# Mutating a minibinder against an Archaeoglobaceae acetyltransferase

The target was a GCN5-related N-acetyltransferase from Archaeoglobaceae.

Target sequence: MLIRLARDDDMEDFVRIYGRAYEGLEEYAYTTRKEIKSYFRWLRKRDSEGMFVAVDDSTEEVVGFVACDTNWYSSFEEKEVGEIHELFVEPEWRGKGVGKALLEKGIEYARLKGRDLTELWVGEKNYKAREFYEKMGFKAAGSWGHWIRMVKRI

Starting binder sequence: QGESAFPLLKDEEEDEVEELIDEAAELSGLPRPVVAYKFRELYREVAAVSGDDEVFPKLKEKVGKLIAEFRRQRAQ

Every structure and effect described here was computed by a prediction model, and none was measured.

## 1. A36->E

A36, in the binder's second helix, rested against target Y30. Our calculations indicated that A36->E disfavored complex formation, so the starting design remained the current lead.

The glutamate added a hydrogen bond to Y30 but sat close to target E35, and the binder lost contacts with target S75 and W147. Repulsion between the two acids may have contributed.

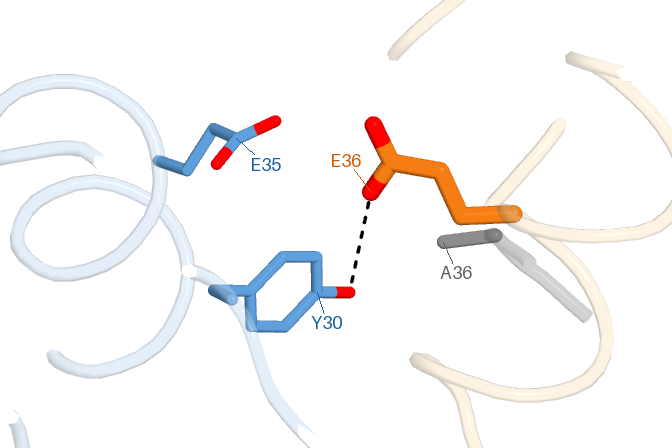
A36->E beside target Y30 and E35, with the old side chain in gray, the new one in orange and target residues in blue. Dashes in these pictures mark polar contacts in a single prediction; only those that persist from model to model count as bonds in the text.

## 2. E3->T + S28->Y + G29->E

Binder E3 lay against target T32, the backbone of S28 hydrogen-bonded to target S75, and G29 skimmed a largely aromatic patch nearby. The model predicted essentially unaltered binding, and the mutations were not kept.

T3 made a backbone hydrogen bond to target T31, while Y28 and E29 only brushed the surface. New contacts at the binder's N-terminus may have offset the loss of salt bridges to target R46 and E35.

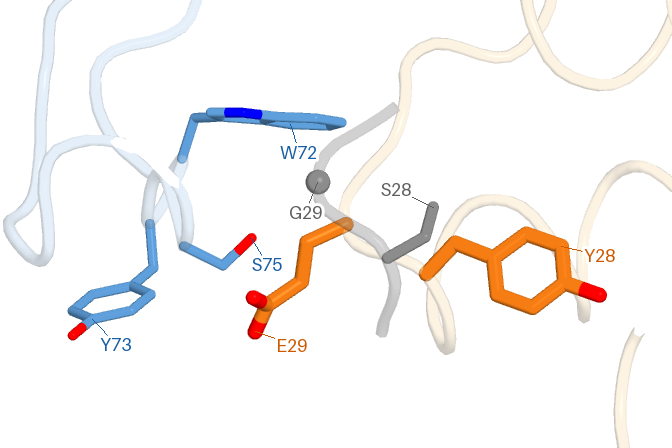
S28->Y and G29->E near target W72, Y73 and S75.

## 3. S28->F

S28, in the binder's first helix, met target S75 through its backbone. S28->F was a predicted loss for binding.

The backbone hydrogen bond survived, and the new ring found no partner of its own. The contacts did not explain the decline.

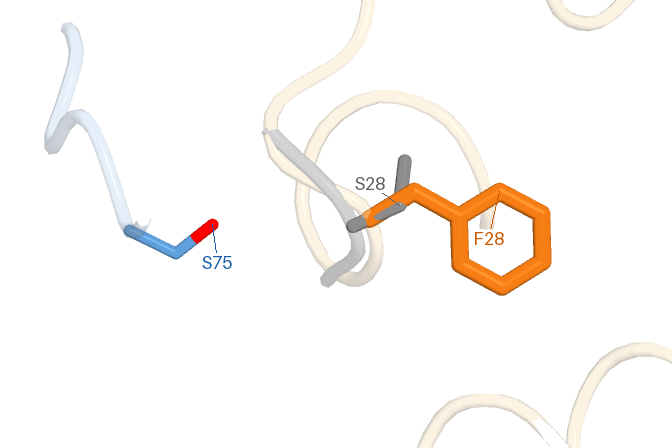
S28->F next to target S75.

## 4. G29->L + R32->F + Y37->L

Binder G29 made only glancing contacts, R32 hydrogen-bonded to target Y30 and lay against Y39 and W42, and binder Y37 leaned on target W147. With all three replaced, the modelled binder ended up binding far worse.

It shifted on the target, with L29 against S75, F32 against W42, and L37 among Y28, A29, Y30 and W147. The polar links to target Y30, R46 and S75 disappeared. New nonpolar contacts apparently could not make up for them, though no single mutation could be blamed.

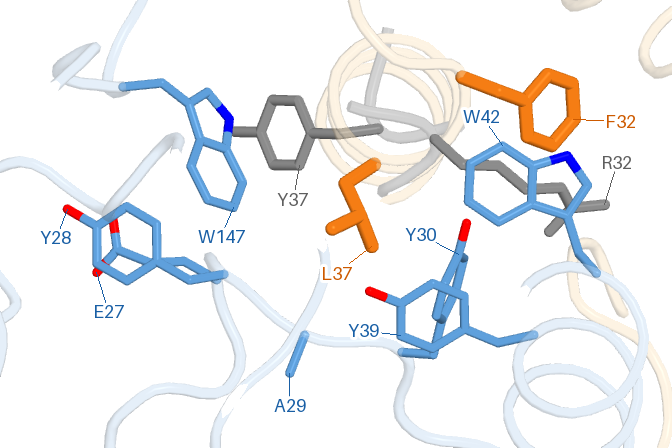
R32->F and Y37->L among target E27, Y28, A29, Y30, Y39, W42 and W147.

## 5. E3->T + L27->Y + A36->Q

Binder E3 touched target T32, L27 grazed target S75, and A36 sat on target Y30. Placed in the current lead, these mutations shifted predicted binding unfavorably.

T3 and Y27 made little contact, while Q36 stayed on Y30 and hydrogen-bonded to target E35. Both mutants with a longer polar residue at position 36 had now fared worse, hinting that a small one suited the site, although glutamine was not tested alone.

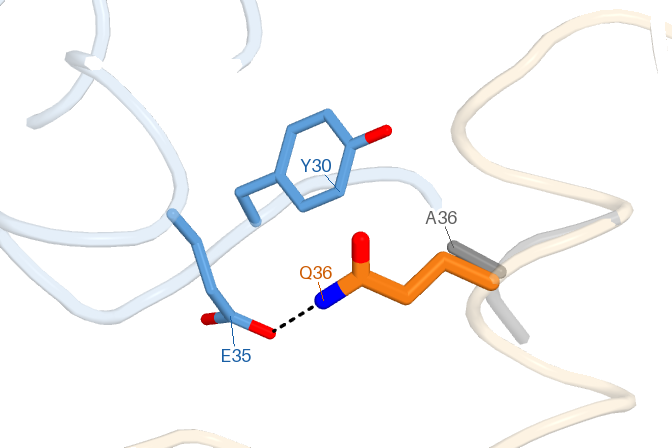
A36->Q with target Y30 and E35.

## 6. R32->I

Binder R32, at the start of the second helix, combined a hydrogen bond to target Y30 with packing against Y39 and W42. Calculations indicated that R32->I made complex formation less favorable.

Isoleucine retained the packing but lacked the hydrogen bond. Arginine can lie along aromatic rings and offer them a positive charge, which probably suited this site better than hydrocarbon alone.

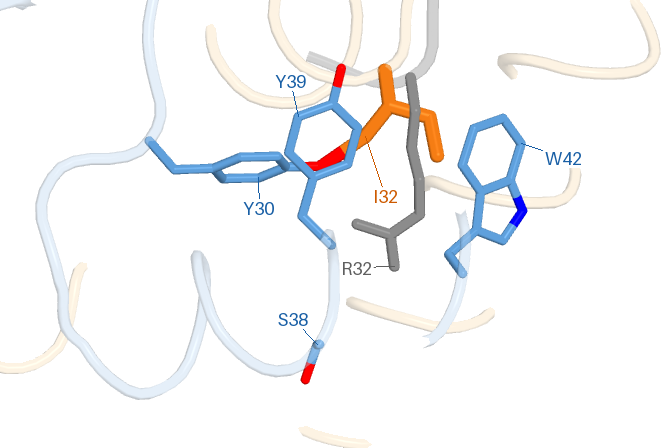
R32->I among target Y30, S38, Y39 and W42.

## 7. Y37->T

Y37, on the binder's second helix, rested on target W147. The model's verdict on Y37->T was roughly unchanged binding, and the current lead kept its tyrosine.

Threonine made no lasting contact, and the backbone bond from binder S28 to target S75 also vanished. Neither interaction seemed essential in this design.

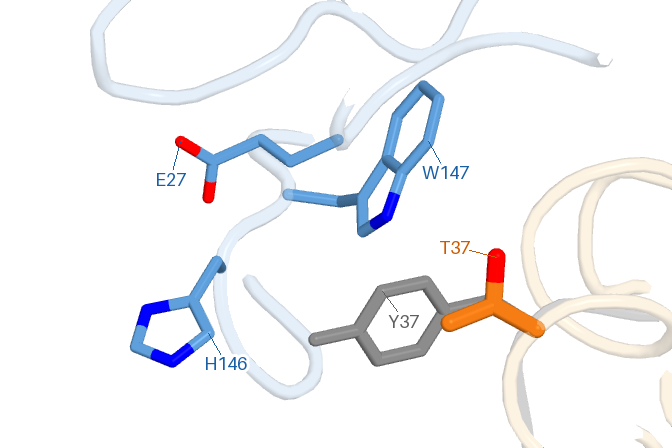
Y37->T near target E27, H146 and W147.

## 8. L30->W + R32->W + P33->I

Binder L30 nestled among target F76, W121 and W144, while R32 and P33 together covered target Y30, Y39 and W42. The combination was a large predicted loss for binding.

The model could not place this mutant reliably, so its contacts were unknown. Two tryptophans may have overcrowded the site, but their effect could not be separated from that of replacing the proline.

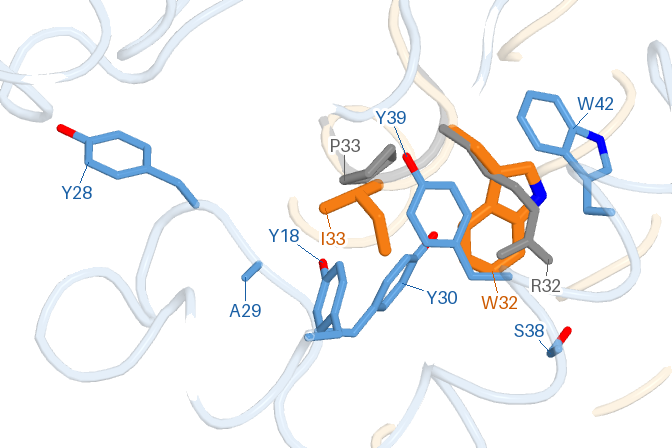
R32->W and P33->I laid onto the earlier design's pose, with target Y18, Y28, A29, Y30, S38, Y39 and W42.

## 9. E26->K

E26, on the binder's first helix, formed a salt bridge with target R46. With E26->K, the binder was predicted to end up binding worse.

Lysine found no stable partner, and binder Y37 came off target W147. The likely cause was the charge reversal, which replaced an attraction to R46 with possible repulsion.

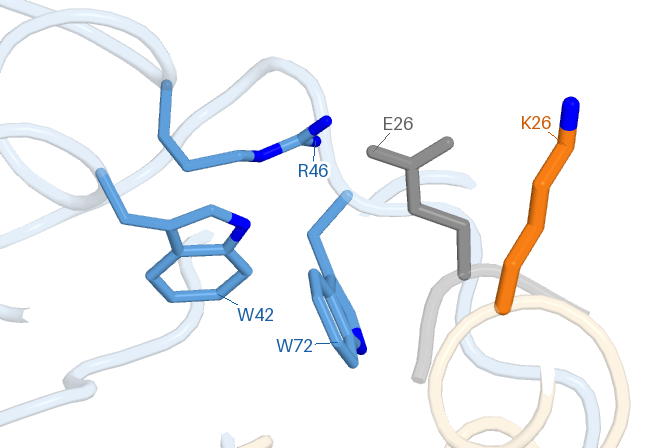
E26->K near target W42, R46 and W72.

## 10. E26->R

Here arginine replaced the same binder glutamate, the partner of target R46. Introduced into the current lead, E26->R moved computed binding in an unfavorable direction.

Like lysine, it made no steady contact, and a new hydrogen bond from binder R40 to the backbone of target A29 did not compensate. Together, the two mutants suggested that positive charge was unwelcome here.

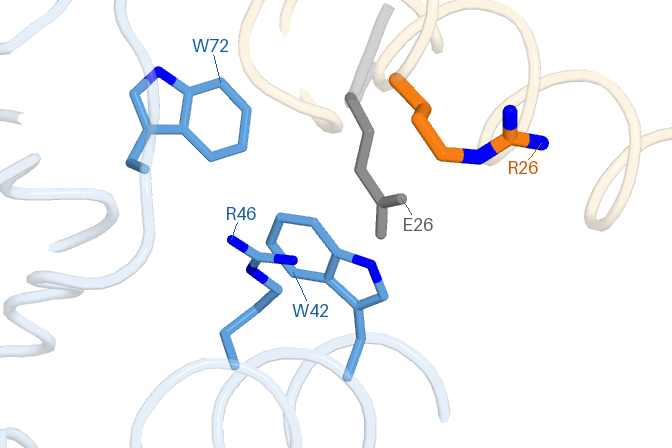
E26->R near target W42, R46 and W72.

## 11. L30->Q

L30 reached from the loop between the binder's first two helices to target F76, W121 and W144. According to our calculations, L30->Q disfavored complex formation.

Glutamine held on to W144 only. Its polar amide was probably a poor substitute for a branched, nonpolar side chain that could touch three rings at once.

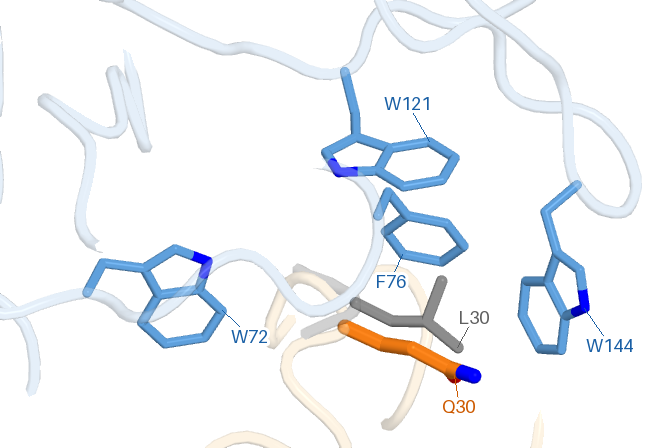
L30->Q among target W72, F76, W121 and W144.

## 12. P31->S

P31, in the same binder loop, lay against target W121. The model predicted greatly improved binding for P31->S, and this mutant became the current lead.

Serine still lay against W121, so the contacts alone did not account for the gain. One possibility is that removing proline's rigid ring let the loop settle more comfortably on the target.

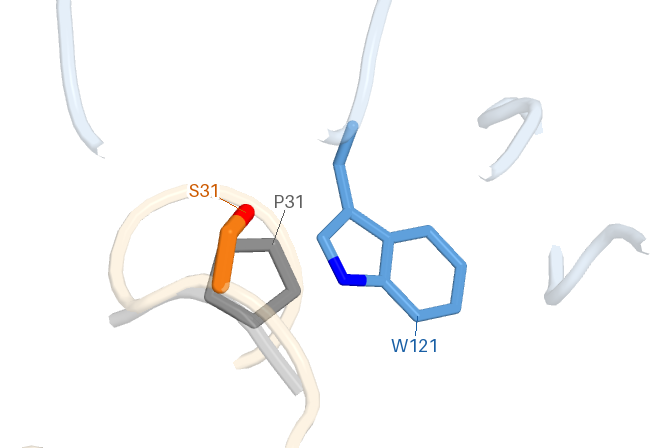
P31->S beside target W121.

## 13. R32->E

In the new lead, binder R32 touched target Y30, Y39 and W42 and hydrogen-bonded to Y30 through both backbone and side chain. R32->E was a large loss for predicted binding, and the arginine stayed.

Glutamate preserved both hydrogen bonds and the packing against Y39 and W42, which pointed to charge as the likely problem. Aromatic faces attract cations, and nearby target E35 would also tend to repel an acid.

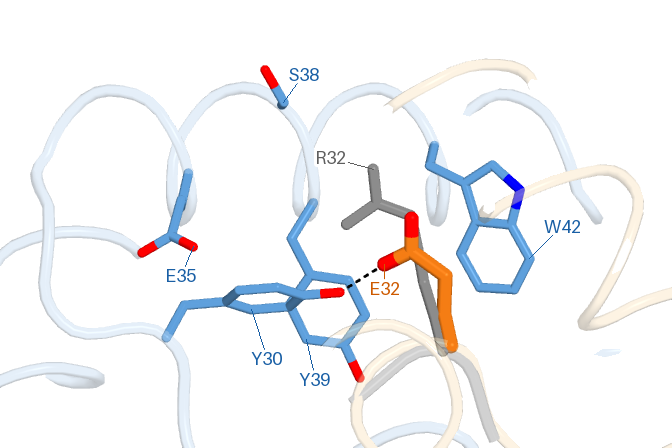
R32->E with target Y30, E35, S38, Y39 and W42.

## 14. G2->N + E14->L + D22->E

Binder G2 had no regular partner, while on the first helix E14 formed a salt bridge with target K34 and D22 touched target W42. With these mutations, the binder ended up binding better in the model, and all three joined S31 in the current lead.

N2 grazed target T31 and T32, L14 made no steady contact, and E22 stayed on W42. Binder R32 gained hydrogen bonds to target S38 and P33 reached target W147, while some contacts with target E35 and Y30 lapsed. This rearrangement may have helped, but no one mutation could be credited.

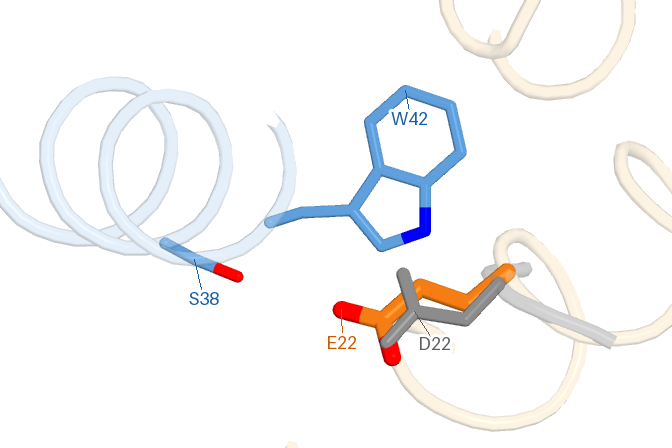
D22->E beside target S38 and W42.

## 15. N2->S + S31->G + R40->K

Binder N2 brushed target T31 and T32, S31 lay on target W121, and R40 hydrogen-bonded to the backbone of target E27. Placed in the current lead, the three mutations left predicted binding about where it was, and they were not carried forward.

S2 settled against T31, while G31 and K40 made only faint contact. The backbone of binder G29 gained a hydrogen bond to W121. The apparent tolerance of glycine fitted the idea that position 31 benefited mainly from losing proline.

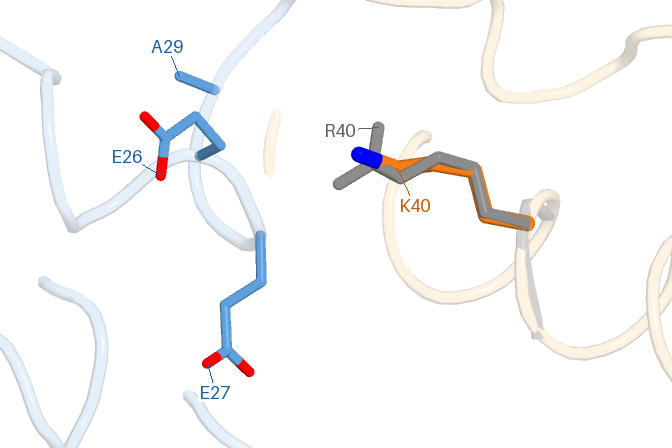
R40->K near the target's E26, E27 and A29.

## 16. E18->L

E18, on the binder's first helix, hydrogen-bonded to target S38 and sat close to target E35. Our calculations indicated that E18->L favored complex formation, making this mutant the current lead.

Leucine only skimmed those two residues, while binder D11 gained a salt bridge and a backbone hydrogen bond with target K34, and binder L14 now rested against that lysine. Relief from repulsion between the two acids probably outweighed the lost hydrogen bonding.

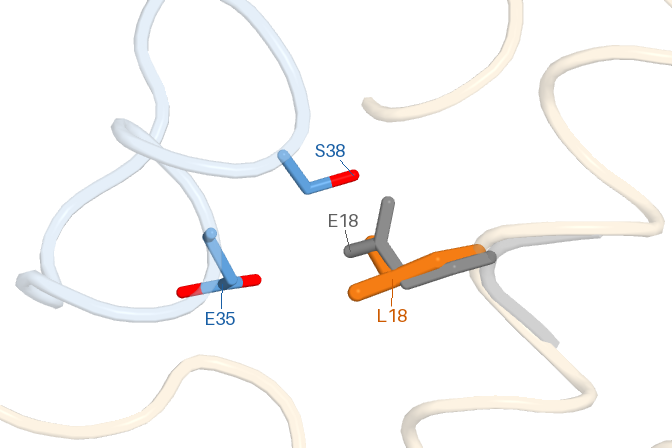
E18->L beside target E35 and S38.

## The final design and what this target wants

The best design overall carried G2->N + E14->L + E18->L + D22->E + P31->S. It was predicted to bind far better than the start, with a confidently modelled interface.

Final binder sequence: QNESAFPLLKDEELDEVLELIEEAAELSGLSRPVVAYKFRELYREVAAVSGDDEVFPKLKEKVGKLIAEFRRQRAQ

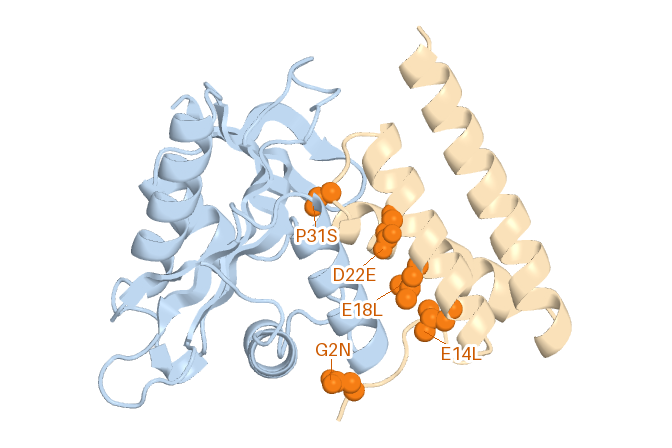
The final complex, with the target in pale blue, the binder in pale orange and side chains that differ from the start as orange spheres.

The predictions favored an interface built around binder positions 30 to 34, which covered the target's aromatic residues. Position 30 did best with nonpolar leucine against target F76, W121 and W144, and position 32 with arginine against target Y30, Y39 and W42. Between them, a small residue was preferred to proline, and in the final model S31 also hydrogen-bonded to target H85. Binder P33 and V34 added packing against target W147, though neither was varied alone.

Around that core, the predictions favored an acid at binder position 26 facing target R46, an uncharged residue at 18 near target E35, and a small side chain at 36. They disfavored positive charge at 26, acids at 18, 32 or 36, glutamine at 30, and both combinations that put several new hydrophobic side chains in and around the central loop.